User: The target is a SWIM-type domain-containing protein from the TACK group, or possibly one domain of it: MYYDESVLKSFKLKFKFKGKSWINRCIERLSDIIETDHPNVWFVKGRIEFGDYNPFYKVVFFSDFKCYFCTCYSMDKRYYLVRMRDICTHIGSVILWRMLRGELFEKYRSM

The starting binder is a nanobody, numbered sequentially along its chain: EVQLVESGGGLVQAGGSLRLSCVASGITIGKRAMAWYRQPPGNERDWVATIQDRQIDYADSVKGRFTVSRDNAKNTLYLQMNSLEPEDTATYYCWDLSQDIWGQGTLVTVSS

The two are predicted to dock like this:
């Protein structure tokens, strides 16, 4: 599958604080994404080779707060909503997927 | 209203076969991502199989013995279970990932 090289370059720049392995896993996970009927909810298939224990991970985008959640994080920790530095590859892959569709990180310019 | 109703469970001897049905209403199952899970007595739900469009994946413990299919004319997802073992005893649930909804389950008991 060929991906838009300019979008991939933008993704790599946005997440340059992540290692190459993290970036590559996000790219590989693109084929694992399952759309739901809710526009801000996805499932990501688990991969044993990436250390996943569950067959599916639910990723949610909270549009009011512009933040992501994934079921791989503990729900008991109140810090997850602000910890972008600890972002998992399940969320990273959804962000990349949305960028490839032109849905995310686009600037809207007023006339 | 989206509802999933499993049926076809029952008592079967080891080595036997059963076919489970999951009838959907309120949605058309079409090419949707759907799954079978099972919950053995006193345990958590375990993944059994997933179907998305034409791709089907199985848990290692059931691969080669269980087959998933769907009949869009009947809006029904099937699980054909062959060579049943006592370890397959569980309540079986179907799951529609797109609506994130579950059926009520159907009990399968495999006697030795």
């Amino acid at each position: 599958m060929y991906y838009d090289e300019s979008v991939l370059k933008s993704f790599k720049l946005k997440f340059k604080f992540k290692g190459k392995s993290w970036i590559n896993r996000c790219i590989e996970r693109l084929s694992d994404i399952i759309e739901t009927d809710h526009p801000n909810v996805w499932f990501v298939k688990g991969r044993i080779e990436f250390g996943d224990y569950n067959p599916f991970y639910k990723v949610v985008f909270f549009s009011d707060f512009k933040c992501y959640f994934c079921t791989c994080y503990s729900m008991d920790k109140r810090y997850y909503l602000v910890r972008m530095r600890d972002i998992c590859t399940h969320i990273g892959s959804v962000i990349l997927w949305r960028m490839l569709r032109g849905e995310l990180f686009e600037k809207y310019r007023s006339m | 209203e989206v509802q999933l109703v499993e049926s076809g469970g029952g008592l079967v001897q080891a080595g036997g076969s059963l076919r489970l049905s999951c009838v959907a209403s309120g949605i058309t199952i079409g090419k949707r991502a759907m799954a079978w899970y099972r919950q053995p007595p006193g345990n958590e739900r375990d993944w059994v199989a997933t179907i998305q469009d034409r791709q089907i994946d199985y848990a290692d413990s059931v691969k080669g013995r269980f087959t998933v299919s769907r009949d869009n004319a009947k809006n029904t997802l099937y699980l054909q279970m062959n060579s049943l073992e006592p370890e397959d005893t569980a309540t079986y649930y179907c799951w529609d990932l797109s609506q994130d909804i579950w059926g009520q389950g159907t009990l399968v008991t495999v006697s030795s």

What is the site like?

Reply: The target's strands supply Ile34, Glu35, Phe43, Lys45, Phe56 and Lys58, and its loops supply Thr36, Asp37 and Pro55, so greasy side chains lie among charged ones. All structures and outcomes here come from computation, with nothing measured experimentally.

User: With the starting design as the baseline, what do T28I, Q52E, L97V and S98N do?

Reply: They are predicted to be severely damaging. In the baseline, CDR3's Leu97 rests on target Phe43 and Phe56, and Ser98 hydrogen-bonds to target Asp37, backbone to backbone. CDR2's Gln52 grazes target Ile34 and Lys45, while CDR1's Thr28 has no steady partner. The variant has no reliable pose, and no single change can be blamed.

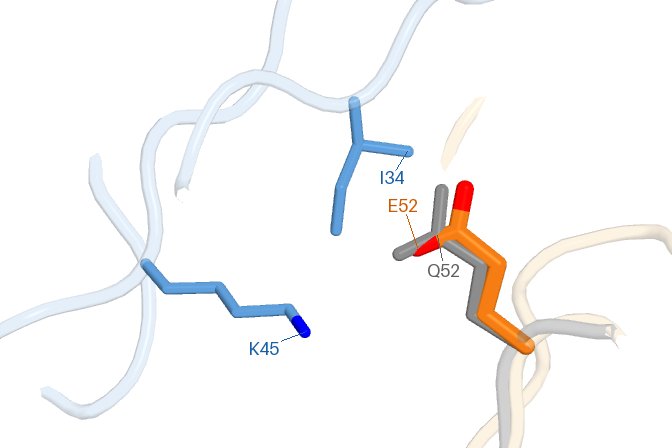
Q52E overlaid on the baseline pose near Ile34 and Lys45, with the old side chain gray, the new one orange and target residues blue. Only one of the repeated predictions is pictured each time, with dashes for its possible hydrogen bonds; the description keeps to bonds found in a majority of the models.

User: What about R32Y, D57N, L97F and D100Y?

Reply: The design falls far behind in the prediction, with no dependable pose. CDR1's Arg32 and CDR3's Asp100 normally form salt bridges with target Asp37 and Lys58, respectively, and tyrosine supplies neither charge. Phe97 may also crowd the target's rings. Asp57, in CDR2, has no lasting contact to lose.

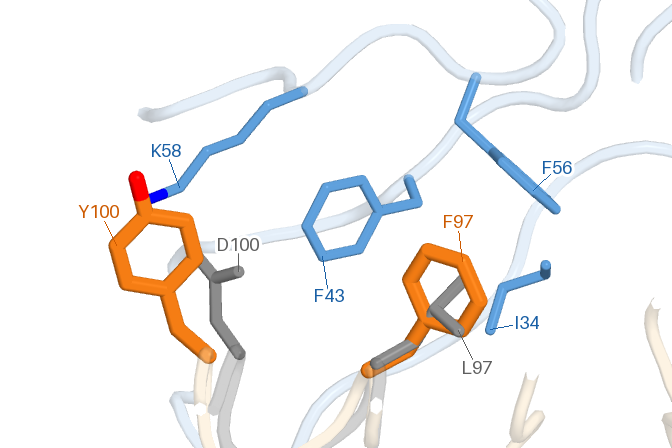
D100Y and L97F overlaid on the baseline pose, with target Ile34, Phe43, Phe56 and Lys58.

User: And R32S, T50R, Q99E and D100N?

Reply: Binding is predicted to diminish sharply, and the placement becomes uncertain. The same salt-bridging charges disappear. A long, charged arginine replaces CDR2's Thr50, which lies against target Phe56. CDR3's Gln99, hydrogen-bonded to target Asp37, becomes an acid that could repel it.

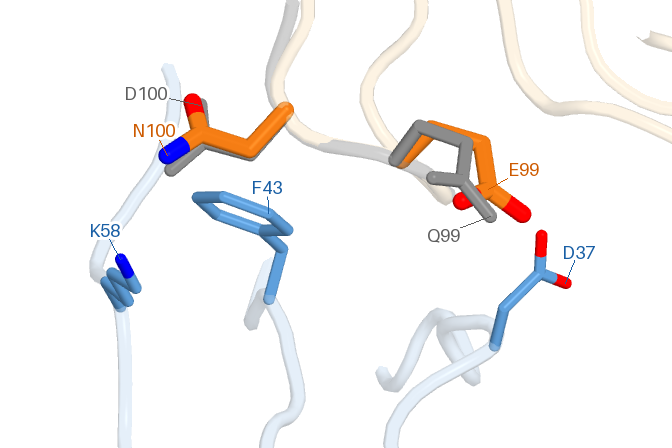
D100N and Q99E overlaid on the baseline pose, with target Asp37, Phe43 and Lys58.

User: What happens with S98N alone?

Reply: The nanobody is much less likely to bind, by the model, and has no trustworthy pose. Ser98 bonds to target Asp37 through its backbone, which asparagine could also do, so the contacts don't explain this.

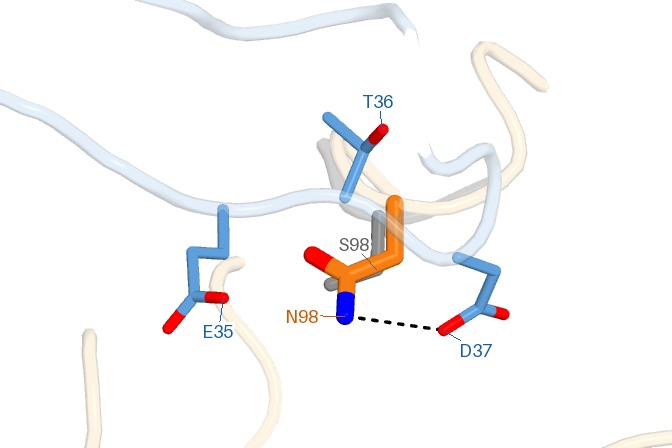
S98N beside target Glu35, Thr36 and Asp37.

User: How do R32H, L97M, S98L and D100Q fare?

Reply: They come out far behind in the prediction, without a settled pose. Mostly neutral histidine and neutral glutamine are poor substitutes in salt bridges. Methionine is more flexible than the leucine on the target's phenylalanines, and Leu98 puts a greasy group near target Asp37. Any of these could contribute.

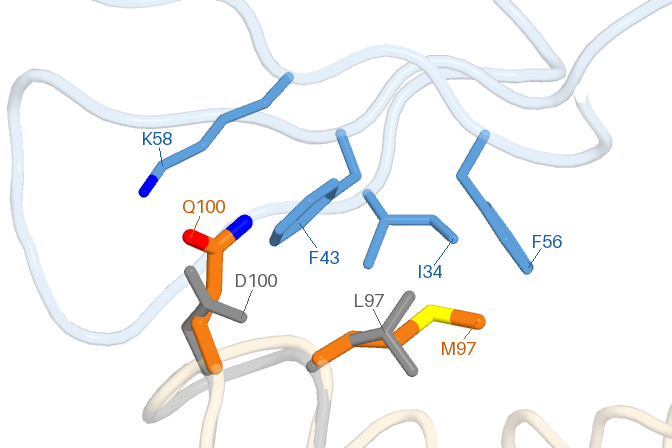
L97M and D100Q overlaid on the baseline pose, with target Ile34, Phe43, Phe56 and Lys58.

User: What does L97V do by itself?

Reply: It is predicted to be highly damaging, leaving no credible pose. Valine is shorter than leucine and may not reach target Phe43 and Phe56 as well with the rest of this loop unchanged.

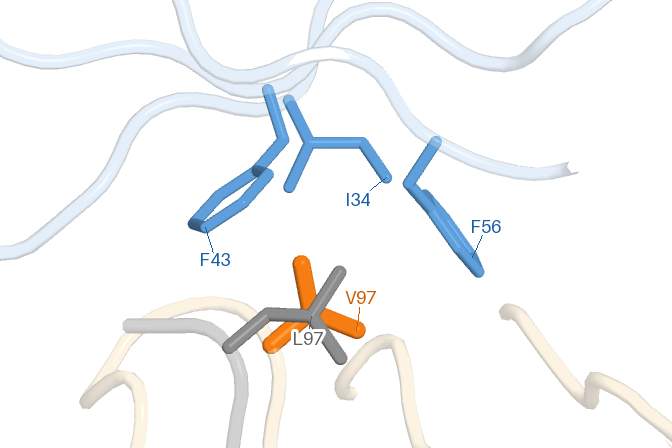
L97V among target Ile34, Phe43 and Phe56.

User: And R32N alone?

Reply: Predicted binding drops steeply, and the model cannot place the nanobody with confidence. Asparagine lacks arginine's reach and charge, suggesting that the salt bridge to target Asp37 is an anchor. That fits the earlier rounds that replace Arg32.

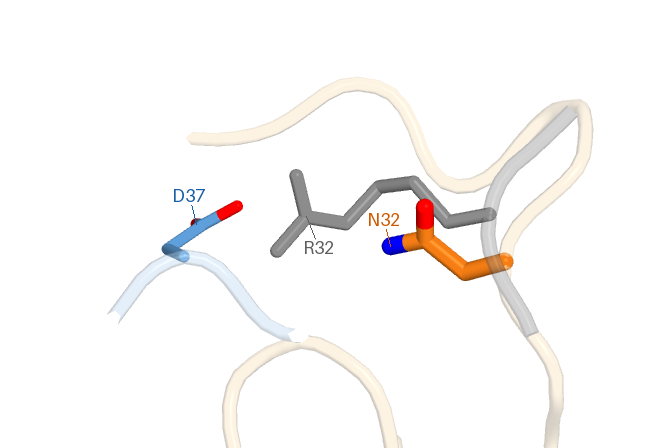
R32N near target Asp37.

User: Next come R54E, L97V, S98N and Q99S. What is the outcome?

Reply: This combination is predicted to boost binding and becomes the baseline. Val97 keeps leucine's contacts with target Phe43 and Phe56 and adds Ile34. Asn98 keeps the backbone bond to target Asp37 and gains a hydrogen bond to the backbone of Glu35. Ser99 only brushes Asp37, giving up glutamine's bond, and CDR2's position 54 has no steady contact either way.

L97V and S98N are each predicted to be damaging alone, and also together in the first round, so context matters. Perhaps the smaller Ser99 lets the loop settle differently, but no change is isolated for credit.

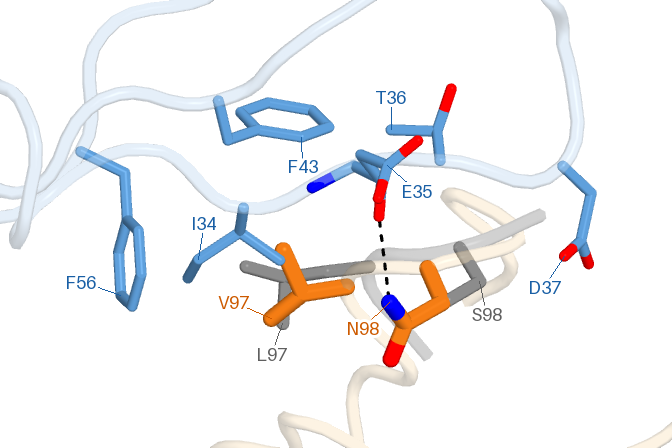
L97V and S98N with target Ile34, Glu35, Thr36, Asp37, Phe43 and Phe56.

User: From there, what about T50N, V97T, N98M and D100T?

Reply: Binding is far less likely, by the model, and no pose is convincing. Thr97 brings a hydroxyl to the target's greasy patch, and Asn50 puts an amide by its Phe56. Met98 lacks asparagine's hydrogen-bonding group, and Thr100 cannot form a salt bridge with target Lys58. Their effects cannot be separated.

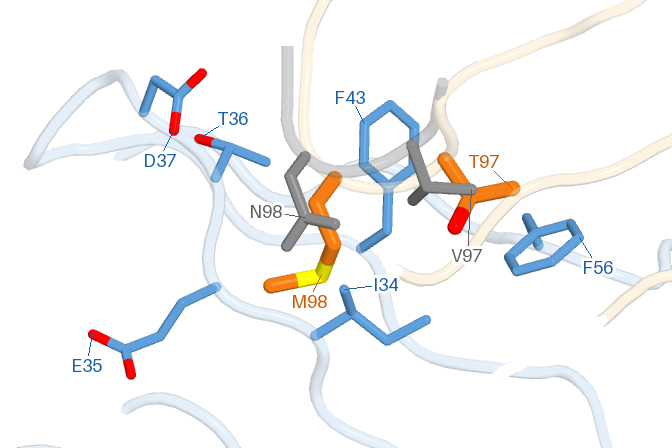
N98M and V97T overlaid on the baseline pose, with target Ile34, Glu35, Thr36, Asp37, Phe43 and Phe56.

User: What does G30S do?

Reply: It is predicted to be advantageous and is carried forward. Neither residue at this CDR1 position steadily touches the target, so contacts offer no explanation. Serine is less flexible than glycine and might steady the loop.

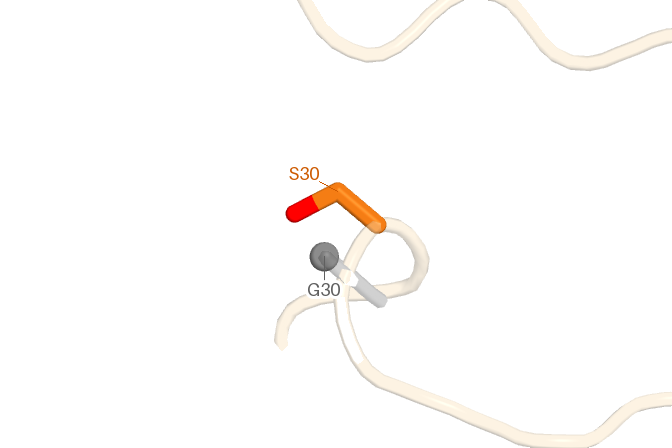
G30S, with no target residue close enough to draw.

User: And A33V?

Reply: It comes out ahead in the prediction and joins the baseline. At this CDR1 position, both alanine and valine sit against target Ile34. Valine's extra methyl groups probably fill that hydrophobic contact more snugly.

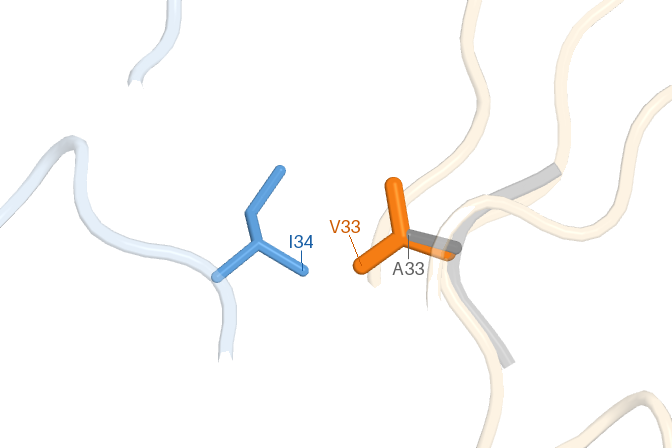
A33V against target Ile34.

User: How about W95Y, N98Y, S99D and D100K?

Reply: The set is predicted to diminish binding greatly, with no reliable pose. CDR3's Trp95 covers target Phe43 and Phe56, and tyrosine offers less surface. Tyr98 swaps a compact amide for a bulky ring. Asp99 and Lys100 could be repelled by target Asp37 and Lys58, respectively.

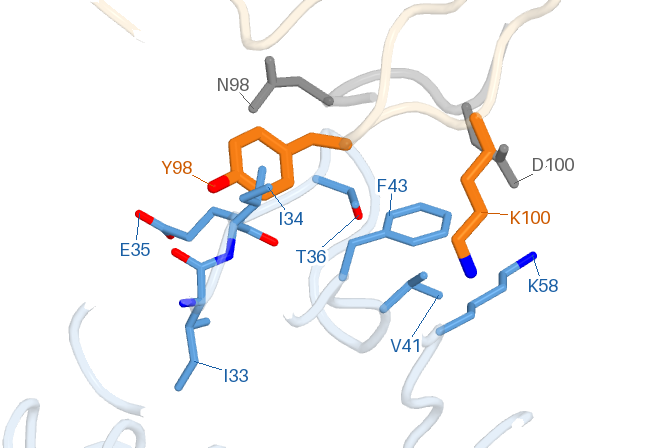
N98Y and D100K overlaid on the baseline pose, with target Ile33, Ile34, Glu35, Thr36, Val41, Phe43 and Lys58.

User: What happens with N98T?

Reply: Threonine comes out behind in the prediction. It retains the backbone bond to target Asp37 and leans on Thr36, but the hydrogen bond to Glu35's backbone is gone. In this version of the loop, that bond appears to be worth more than the new packing.

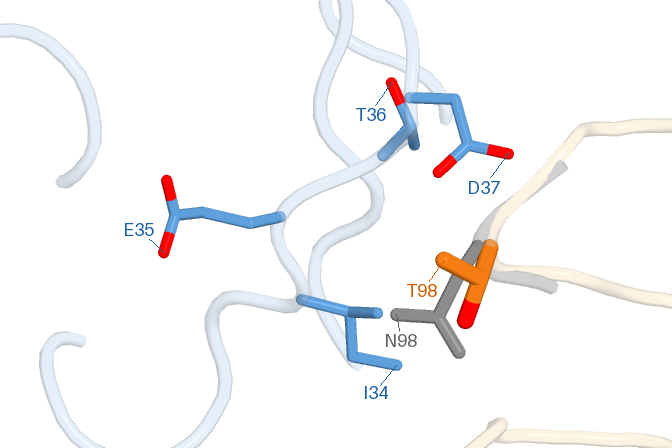
N98T with target Ile34, Glu35, Thr36 and Asp37.

User: And T28I, S30R, D53G and D57T?

Reply: They are predicted to be tolerated, with about the same result, so the baseline stays. These CDR1 and CDR2 positions make no steady target contact before or after, which probably explains their latitude.

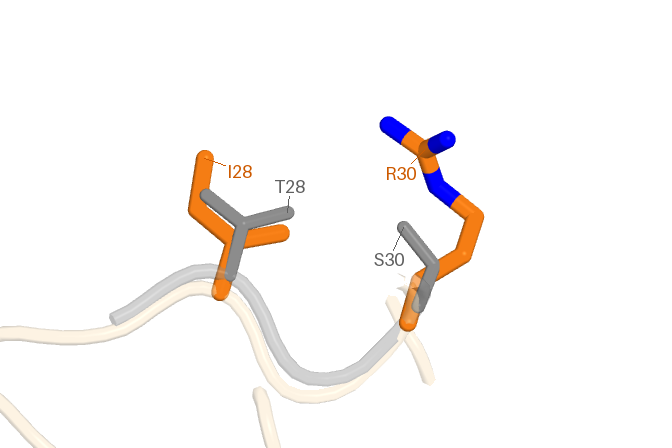
T28I and S30R, with no target residue near enough to show.

User: What does V33S do?

Reply: The model makes this variant less likely to bind. Ser33 still meets target Ile34, and the binder's Gln52 now packs there too. A small polar side chain is probably a poorer partner for isoleucine than valine is.

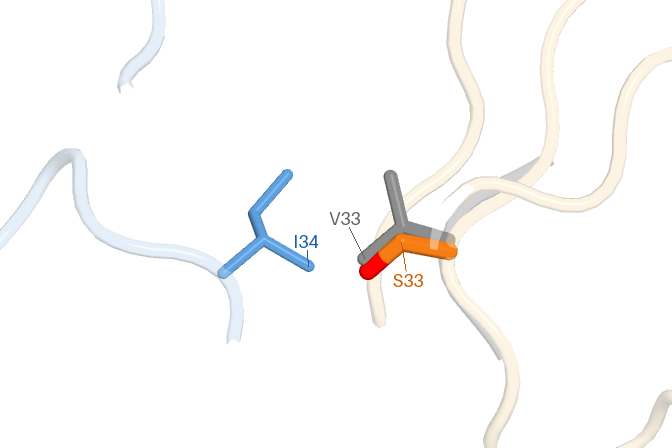
V33S next to target Ile34.

User: And V33Y?

Reply: It is predicted to be damaging. Tyr33 keeps the contact with target Ile34 and reaches Phe56, but the binder's Val97 loses Phe56, and its Gln52 loses a hydrogen bond that the baseline makes to target Lys45. The large ring seems to displace its neighbors.

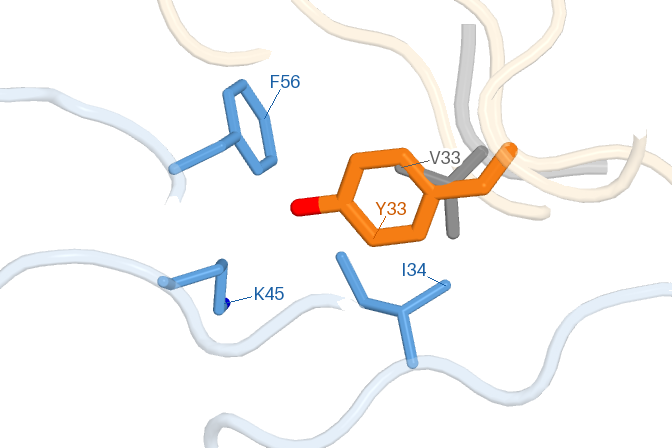
V33Y with target Ile34, Lys45 and Phe56.

User: Which design is best overall?

Reply: The one carrying G30S, A33V, R54E, L97V, S98N and Q99S, which is far ahead of the start in the prediction and has a confidently modelled interface: EVQLVESGGGLVQAGGSLRLSCVASGITISKRVMAWYRQPPGNERDWVATIQDEQIDYADSVKGRFTVSRDNAKNTLYLQMNSLEPEDTATYYCWDVNSDIWGQGTLVTVSS

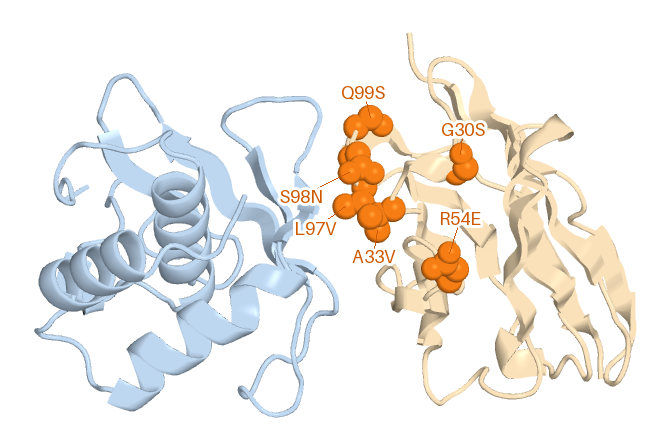
The final complex, with the target pale blue, the binder pale orange and side chains that differ from the start as orange spheres.

User: So what does this target want from a binder?

Reply: The predictions favor hydrophobic cover for target Ile34, Phe43 and Phe56, supplied by the binder's Val33, Trp95 and Val97. Position 33 does best with a compact, branched side chain, ahead of alanine, serine or tyrosine. The binder's Thr50 and framework Tyr37 also lie on target Phe56, and framework Trp47 on Pro55.

Around that patch, they favor matched polar partners: Arg32 for target Asp37, Asp100 for Lys58, Gln52 for Lys45, and Asn98 for the backbone of Glu35 and Asp37. Evidence is most direct for Arg32 and Asn98, since Gln52 and Asp100 change only in groups. Val97 and Asn98 are favored as a set with Glu54 and Ser99, and Ser30 helps without a steady contact.

The predictions argue against removing the salt-bridging charges, crowding position 33 or making the hydrophobic contacts polar. More negative charge near target Asp37 also looks risky, as the binder's Asp96 already sits close to it.